# A helical minibinder against a YlbF family regulator

A phenylalanine on one of the target's helices lay near the middle of the binding site, flanked by aliphatic, amide and charged side chains. The target was a YlbF family regulator from Bacillota, possibly a single domain of it, and the binder was a 90-residue minibinder.

Target sequence: MFFEFKEGSFLALIEKAKELGREIKNSSEYQDLKKKEQGLSDDPEAKEILEQVQQVQQQLESAQNMGMQPDQEQINQFNELRQQMHQNDTVSAFAQAQQDLNELMKQVNQAITDGIEEASEDTE

Starting binder sequence: MSEREKKEAKEIFELLREINQILREFKEAGGKNAAYYMGRFEAVASRLERLLEEIKKRPQSEKSESIVDYAEFSLELGEMFLTFLIRHPN

Here is the predicted structure of the unmutated complex.
């Protein structure tokens, strides 16, 4: 009895985790991000902005990984690219969709934690 | 920059280095073990967000403000890359 219950509980847990993954993929946040990502693919100006951001970010990360702080000119250049990124409607929409999905994922993680802690509070 | 601002900037760059290390490890893992890397990323990102929030409660020099802006943008880009790795595993 408890051997089958224990094995059945493990399989049920894994199946619930797969269901959660499917619901995340089906969420409006995930689907909106996918749509906005296609919008980037169709917008050469947006892609150029993101390519420039990536190039400057790589330079700054190399300095940081060597224990060096970036100089003020590099920081200013990076921050100016942020303004261009947010002024472009396509990039801005993609960034917002990204924030929405990240917020959903934070809420899912918190709900998992809440479920674990509720059981602990019951036994204390 | 004041000595307080220099110390805070150093802390910001240390947290950003941790974030970059987590993202490199996740990329090297081919996007596998996403829950593990997301958890590590979120833990460090939350520490950085709290630090930036506390710094912004006070008037800052222009140099400190630019570093704070840089850190916020780096977080935004880090989250974009994290999600890209999840959606496009190798």
């Amino acid at each position: 009895m408890f051997f089958e219950f224990k094995e059945g509980s493990f399989l049920a847990l894994i199946e619930k985790a797969k269901e959660l993954g499917r619901e995340i993929k089906n969420s409006s946040e995930y689907q909106d991000l996918k749509k906005k990502e296609q919008g980037l693919s169709d917008d050469p100006e947006a892609k150029e902005i993101l390519e420039q951001v990536q190039q400057v970010q790589q330079q700054l990360e190399s300095a940081q990984n060597m224990g060096m702080q970036p100089d003020q000119e590099q920081i200013n250049q990076f921050n100016e690219l942020r303004q261009q990124m947010h002024q472009n409607d396509t990039v801005s929409a993609f960034a917002q969709a990204q924030q929405d999905l990240n917020e959903l994922m934070k809420q899912v993680n918190q709900a998992i934690t809440d479920g674990i802690e509720e059981a602990s509070e019951d036994t204390e | 920059m004041s000595e307080r601002e220099k110390k805070e900037a150093k802390e910001i760059f240390e947290l950003l280095r941790e974030i970059n290390q987590i993202l490199r490890e996740f990329k090297e893992a081919g996007g596998k073990n996403a829950a593990y890397y997301m958890g590590r990323f979120e833990a460090v990102a939350s520490r950085l967000e709290r630090l930036l929030e506390e710094i912004k409660k006070r008037p800052q020099s222009e140099k400190s403000e630019s570093i704070v802006d840089y850190a916020e943008f780096s977080l935004e880009l880090g989250e974009m890359f994290l999600t890209f790795l999840i959606r496009h595993p190798n």

All structures and binding effects were model predictions, and experiments might show otherwise. Each mutant was compared with the parent sequence, meaning the best design up to that point. Mutated positions always belonged to the binder.

## The flanks of the interface

Threonine 83, on the binder's third helix, was changed to valine. The threonine had hydrogen bonded to target Gln98 and Asn102 and rested against Gln98. The mutation was computed to be favorable and was carried forward. Valine packed against target Leu101 and Asn102, while binder Met80 gained contact with target Ala95 and binder His88 a hydrogen bond to target Glu37. A methyl group probably suited the neighboring leucine better than a hydroxyl did.

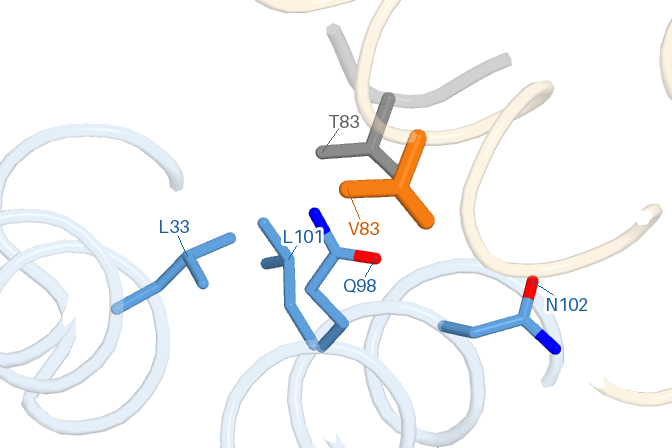
Threonine 83 to valine, with the old side chain in gray, the new one in orange, and target Leu33, Gln98, Leu101 and Asn102 in blue. Dashes in these pictures mark polar contacts in a single prediction; the description keeps to bonds found in a majority of the models.

On the first helix, asparagine 20, which lay against target Glu61 and hydrogen bonded to Gln64, was mutated to arginine. This was computed to be favorable, and the mutant became the parent sequence. Arginine kept those interactions and added a salt bridge to Glu61. Its reach and charge plausibly outweighed the loss of packing between binder Phe13 and target Gln69, and between binder Leu77 and target Met85.

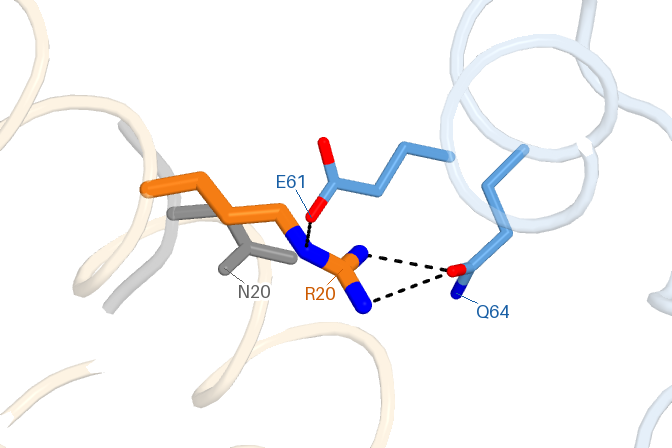
Asparagine 20 to arginine, with target Glu61 and Gln64.

Leucine 82 to lysine altered a third-helix residue with no consistent target contact. The computed effect was strongly unfavorable. Lysine only grazed target Asn102, and binder Met38, Met80 and Arg87 lost contact with target Met105, Gln98 and Leu101, respectively, although packing on target Met85 increased. The leucine may have supported the binder's own helical bundle, where a charge would be disruptive.

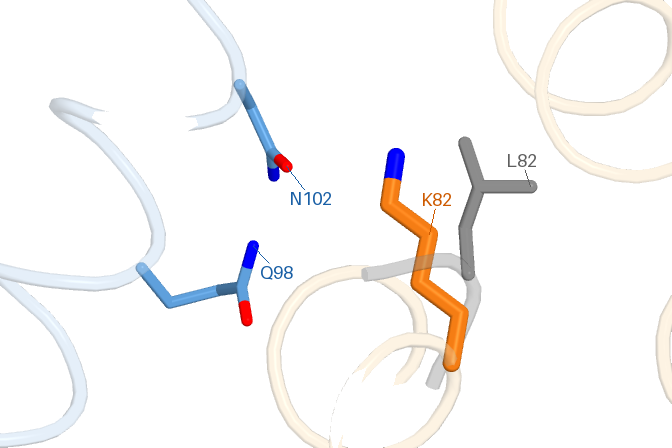
Leucine 82 to lysine, with target Gln98 and Asn102.

## The third helix and its neighbors

Tyrosine 70 to phenylalanine removed the hydroxyl from a ring that packed against target Leu60 and Phe78. The tyrosine had also hydrogen bonded to target Gln64 and, through a backbone interaction, to Asn79. The mutation was computed to be unfavorable. Phenylalanine retained the packing and backbone bond and reached target Pro70 and Ile75, but lost the bond to Gln64. The hydroxyl may have suited this partly polar edge of the hydrophobic patch.

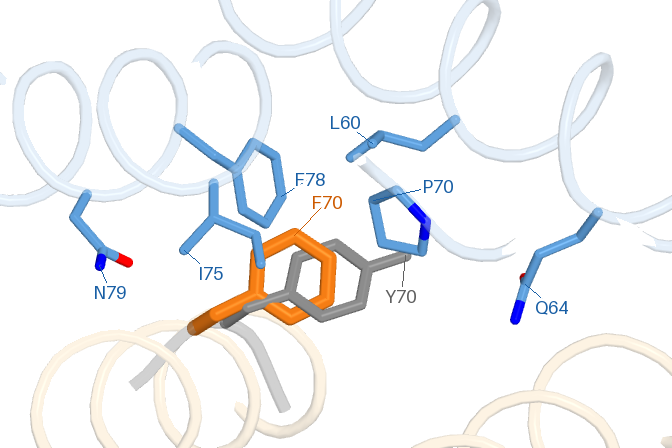
Tyrosine 70 to phenylalanine, with target Leu60, Gln64, Pro70, Ile75, Phe78 and Asn79.

Lysine 63, which leaned on target Gln72, was replaced with glutamate. The charge reversal was computed to be neutral and was not retained. Glutamate made the same contact, suggesting that this uncharged partner was indifferent to the sign of the charge.

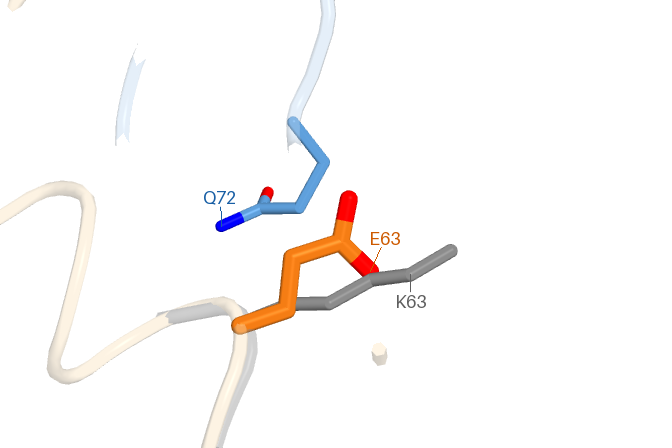
Lysine 63 to glutamate, with target Gln72.

One mutant combined phenylalanine 13 to serine, arginine 20 to lysine, glutamate 72 to valine and methionine 80 to leucine. On the target, Phe13 had contacted Gln64 and Pro70, Arg20 had engaged Glu61 and Gln64, Glu72 had brushed Arg82, and Met80 had packed against Phe94 and Gln98. The set was computed to be strongly unfavorable. No reliable binding geometry emerged, and no single mutation could be blamed.

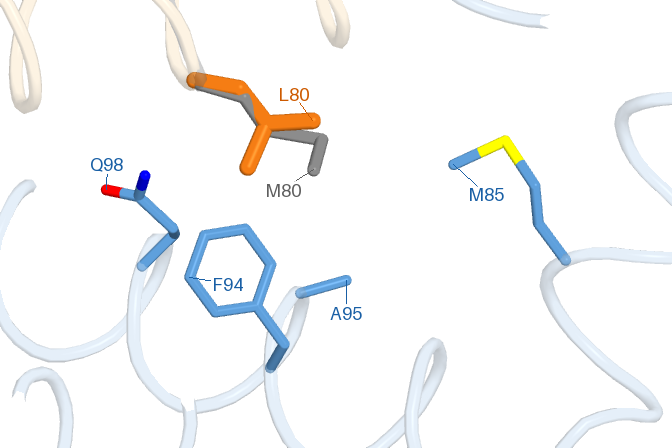
Methionine 80 to leucine, with target Met85, Phe94, Ala95 and Gln98.

Aspartate 69, in marginal contact with target Asn79 and Arg82, was changed to threonine. The computed result was unfavorable, although threonine packed against Asn79. Possible causes were the loss of negative charge near Arg82 and the poor fit of a β-branched residue in a helix.

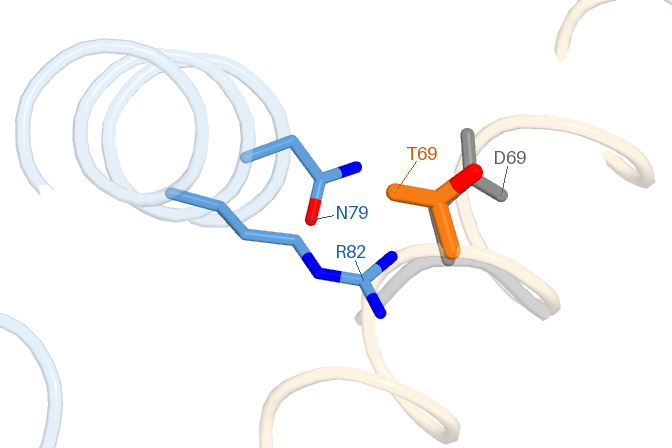
Aspartate 69 to threonine, with target Asn79 and Arg82.

Tyrosine 70 to valine replaced the ring lying against target Leu60 and Phe78, and bonded to Gln64, with a short branched side chain. This was computed to be strongly unfavorable, and the binder could not be placed with confidence. Valine was probably too small to cover the patch.

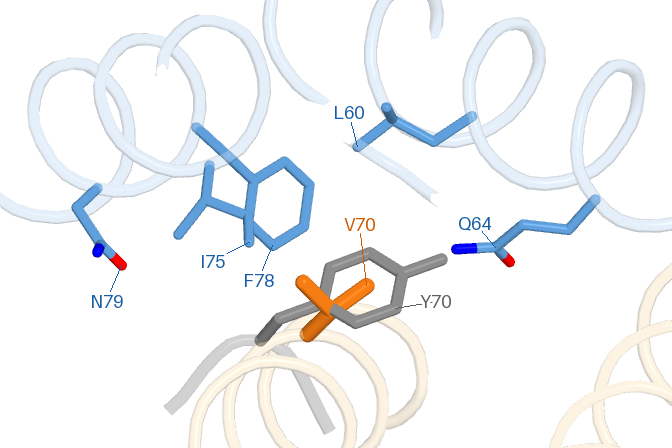
Tyrosine 70 to valine, with target Leu60, Gln64, Ile75, Phe78 and Asn79.

Leucine 77, seated against target Val53 and Phe78, was mutated to glutamine. A strongly unfavorable effect was computed, with no dependable model of the complex. An amide would likely have lacked adequate hydrogen-bonding partners on this nonpolar surface.

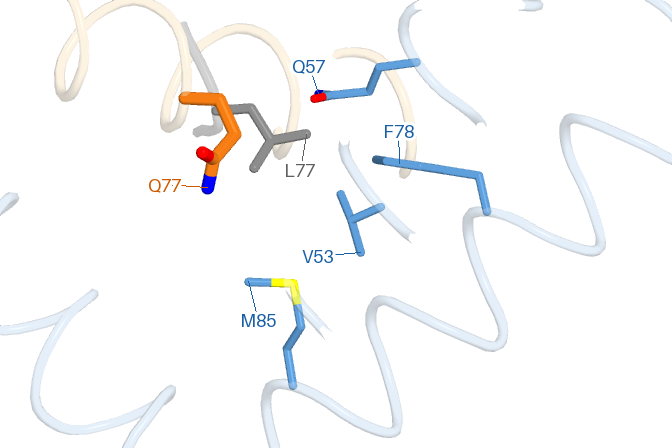
Leucine 77 to glutamine, with target Val53, Gln57, Phe78 and Met85.

Arginine 20 to valine, tyrosine 70 to tryptophan, leucine 77 to phenylalanine and valine 83 to leucine were introduced together. The original residues had engaged target Glu61 and Gln64, Leu60 and Phe78, Val53 and Phe78, and Leu101 and Asn102, respectively. Their joint replacement was computed to be strongly unfavorable and left the binding mode uncertain. Crowding by the larger side chains and removal of the salt bridge could each have contributed.

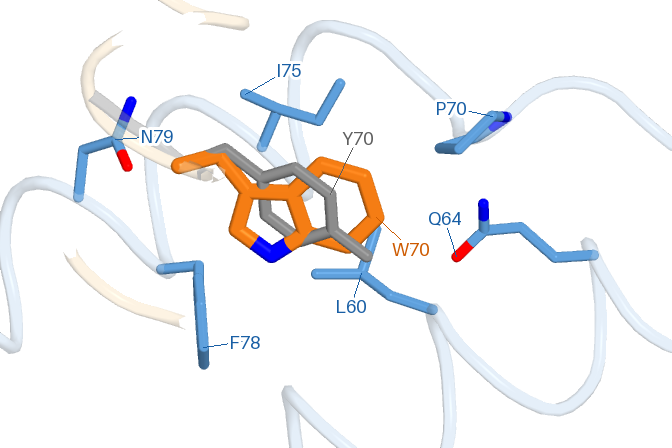
Tyrosine 70 to tryptophan, superimposed on the parent's pose, with target Leu60, Gln64, Pro70, Ile75, Phe78 and Asn79.

Leucine 77 to tyrosine put an aromatic ring where leucine had met target Val53 and Phe78. The mutant was computed to be strongly unfavorable and had no well-defined placement. Together with the glutamine result, this suggested a site suited to a compact, nonpolar side chain.

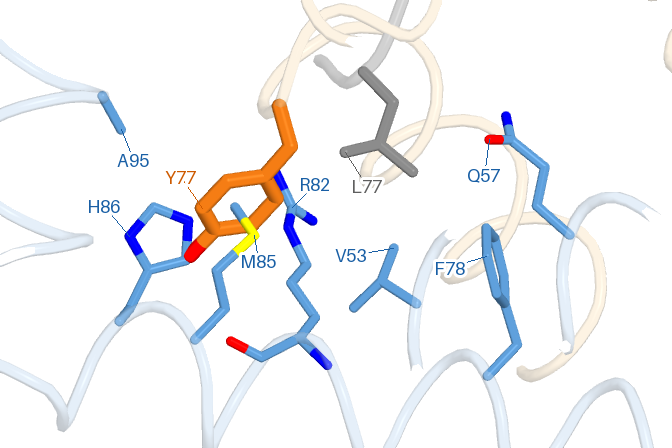
Leucine 77 to tyrosine, superimposed on the parent's pose, with target Val53, Gln57, Phe78, Arg82 and Met85.

Leucine 77 to tyrosine was also combined with phenylalanine 13 to leucine, glutamate 72 to alanine and phenylalanine 73 to leucine. Phe73 had lain beside Leu77, covering target Val53, Phe78, Leu81, Arg82 and Met85. Phe13 had touched target Gln64 and Pro70, and Glu72 had just reached Arg82. The computed outcome was strongly unfavorable, again without a trustworthy complex. The accompanying mutations thus failed to rescue the tyrosine, and their own effects remained unknown.

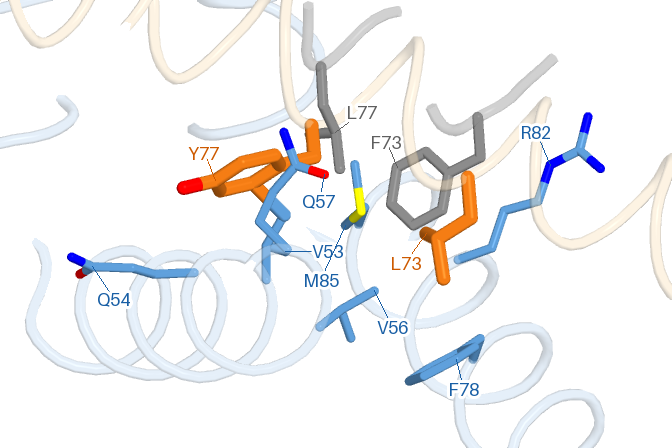
Leucine 77 to tyrosine and phenylalanine 73 to leucine, with target Val53, Gln57, Phe78, Arg82 and Met85.

## Peripheral and central positions

Phenylalanine 84, near the end of the third helix and scarcely touching target Glu37, was changed to tyrosine. Its computed effect was neutral, and the parent sequence was kept. The contact stayed marginal, so the hydroxyl apparently found no useful partner.

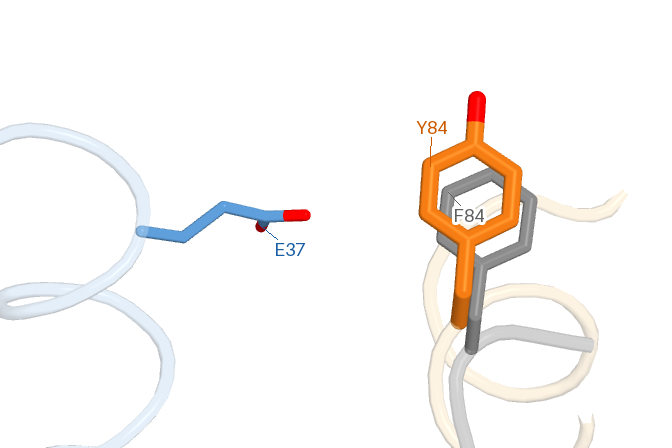
Phenylalanine 84 to tyrosine, with target Glu37.

Methionine 80, packed against target Phe94 and Gln98, was mutated to phenylalanine. This was computed to be unfavorable. The ring contacted target Ala95, Gln98 and Gln99 but not Phe94. Binder Ser66 gained hydrogen bonds, while binder Glu42 lost its salt bridge to target Lys106. A rigid ring probably could not follow the flexible methionine toward Phe94.

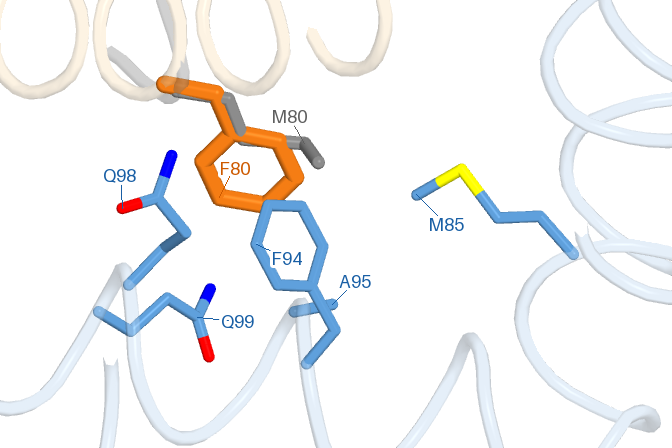
Methionine 80 to phenylalanine, with target Met85, Phe94, Ala95, Gln98 and Gln99.

Phenylalanine 73 to isoleucine altered the residue spanning target Val53, Phe78, Leu81, Arg82 and Met85. The mutation was computed to be strongly unfavorable, and no convincing complex was obtained. Isoleucine may have given up the ring's packing while adding awkward bulk close to the backbone.

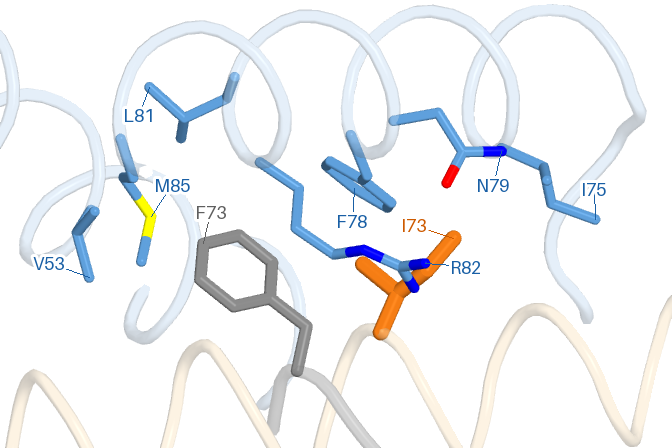
Phenylalanine 73 to isoleucine, with target Val53, Phe78, Leu81, Arg82 and Met85.

Glutamate 72, at the fringe of target Arg82, was replaced with glutamine. An unfavorable effect was computed, although the contact remained equally faint. As at position 69, a negative charge may have attracted the arginine without close pairing.

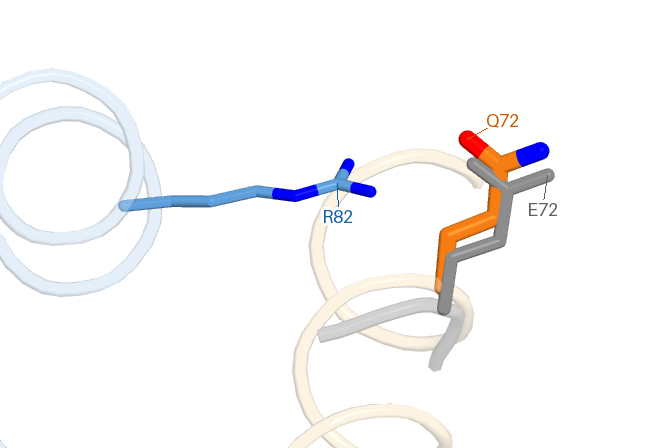
Glutamate 72 to glutamine, with target Arg82.

Serine 2 to asparagine affected the binder's N-terminal loop, which made no lasting target contact. It was computed to be neutral and was not adopted. Asparagine likewise stayed clear of the target.

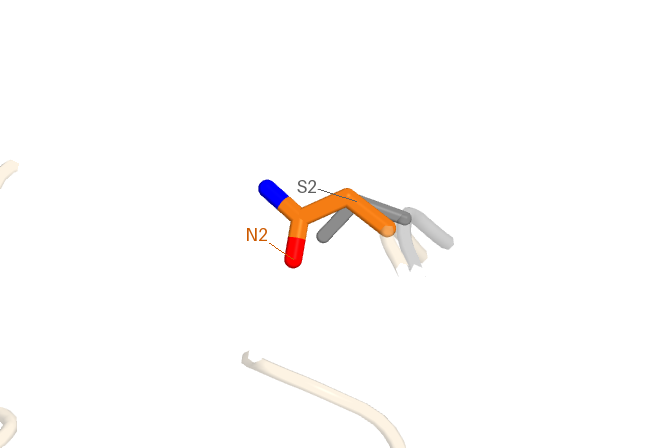
Serine 2 to asparagine, with no target residue near enough to be drawn.

## The surfaces facing target Phe78 and Met105

Alanine 35 to leucine, on the second helix, was combined with phenylalanine 73 to glycine, serine 74 to glutamine and glutamate 79 to glutamine. Ala35 had no regular target contact, whereas Phe73 covered the patch around target Phe78. Ser74 only skimmed that residue, and Glu79 lightly touched target Asn102 and Lys106. The combination was computed to be favorable and became the parent sequence.

Binder Gln74 hydrogen bonded to target Gln57 and packed against Phe78. Other contacts at the mutated positions were faint: Gly73 with target Phe78 and Arg82, Leu35 with Asn109 and Ile112, and Gln79 with Gln99 and Asn102. Binder Arg17 and Arg20 gained packing on target Gln64, while Tyr70 lost its hydrogen bond there and Arg20 its packing on Glu61. Removing the ring may have made room for Gln74, but none of these mutations was tested alone.

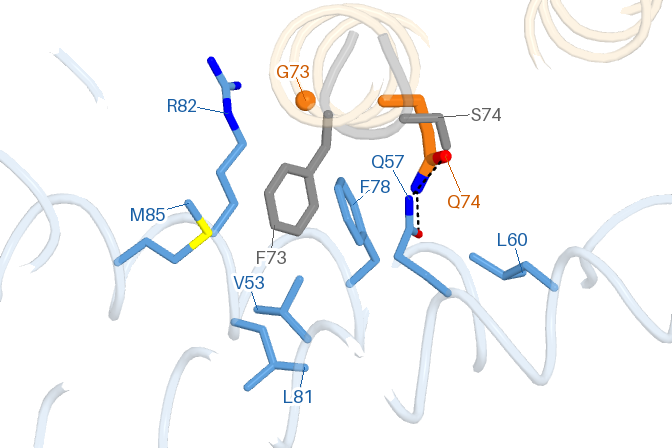
Phenylalanine 73 to glycine and serine 74 to glutamine, with target Val53, Gln57, Leu60, Phe78 and Arg82.

Another mutant carried leucine 35 to isoleucine, aspartate 69 to glutamate, leucine 77 to isoleucine and isoleucine 86 to leucine. Leu77 had packed against target Val53, Phe78 and Met85. The others had made only glancing target contacts: Leu35 with Asn109 and Ile112, Asp69 with Asn79 and Arg82, and Ile86 with Met105. The computed effect was neutral, so the parent sequence stood. Ile77 added target Gln57 to its partners, and Ile35, Glu69 and Leu86 packed against target Asn109, Asn79 and Met105, respectively. Preserving charge and nonpolar character probably made the set tolerable, though the closer contacts brought no predicted gain.

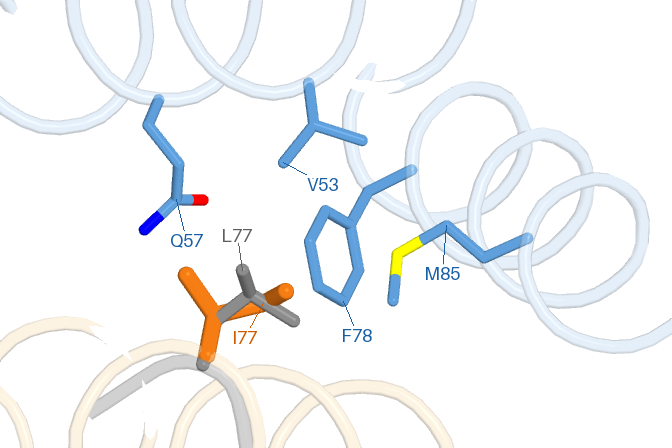
Leucine 77 to isoleucine, with target Val53, Gln57, Phe78 and Met85.

## The complete interface

The best design contained arginine 20, leucine 35, glycine 73, glutamine 74, glutamine 79 and valine 83. It was computed to be far more favorable than the starting binder, and its interface was predicted with confidence.

Final binder sequence: MSEREKKEAKEIFELLREIRQILREFKEAGGKNALYYMGRFEAVASRLERLLEEIKKRPQSEKSESIVDYAEGQLELGQMFLVFLIRHPN

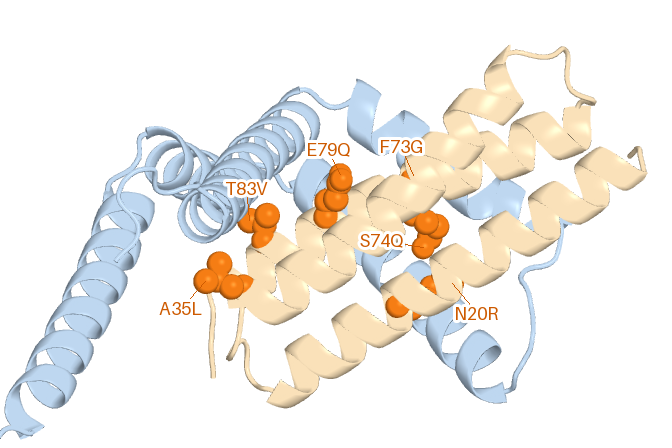
The final complex, with the target in pale blue, the binder in pale orange, and side chains that differ from the start as orange spheres.

The predictions favored a third helix built around target Phe78. They preferred tyrosine at binder position 70, against target Leu60, Pro70, Ile75 and Phe78, and a compact aliphatic residue at 77, against Val53, Phe78 and Met85. Flexible methionine suited position 80, near target Phe94, and valine suited 83, beside Leu101. Phenylalanine 73 could be dispensed with in the combination that paired glycine there with glutamine 74.

Charged residues lined this core. The final model placed binder Arg20 on target Gln64, with salt bridges from binder Arg24, Glu42, Glu76 and Arg87 to target Glu61, Lys106, Arg82 and Glu37, respectively. The predictions also favored keeping acids at binder positions 69 and 72 and leucine at 82. They disfavored phenylalanine or valine at 70, isoleucine at 73, polar or bulky residues at 77, phenylalanine at 80 and lysine at 82.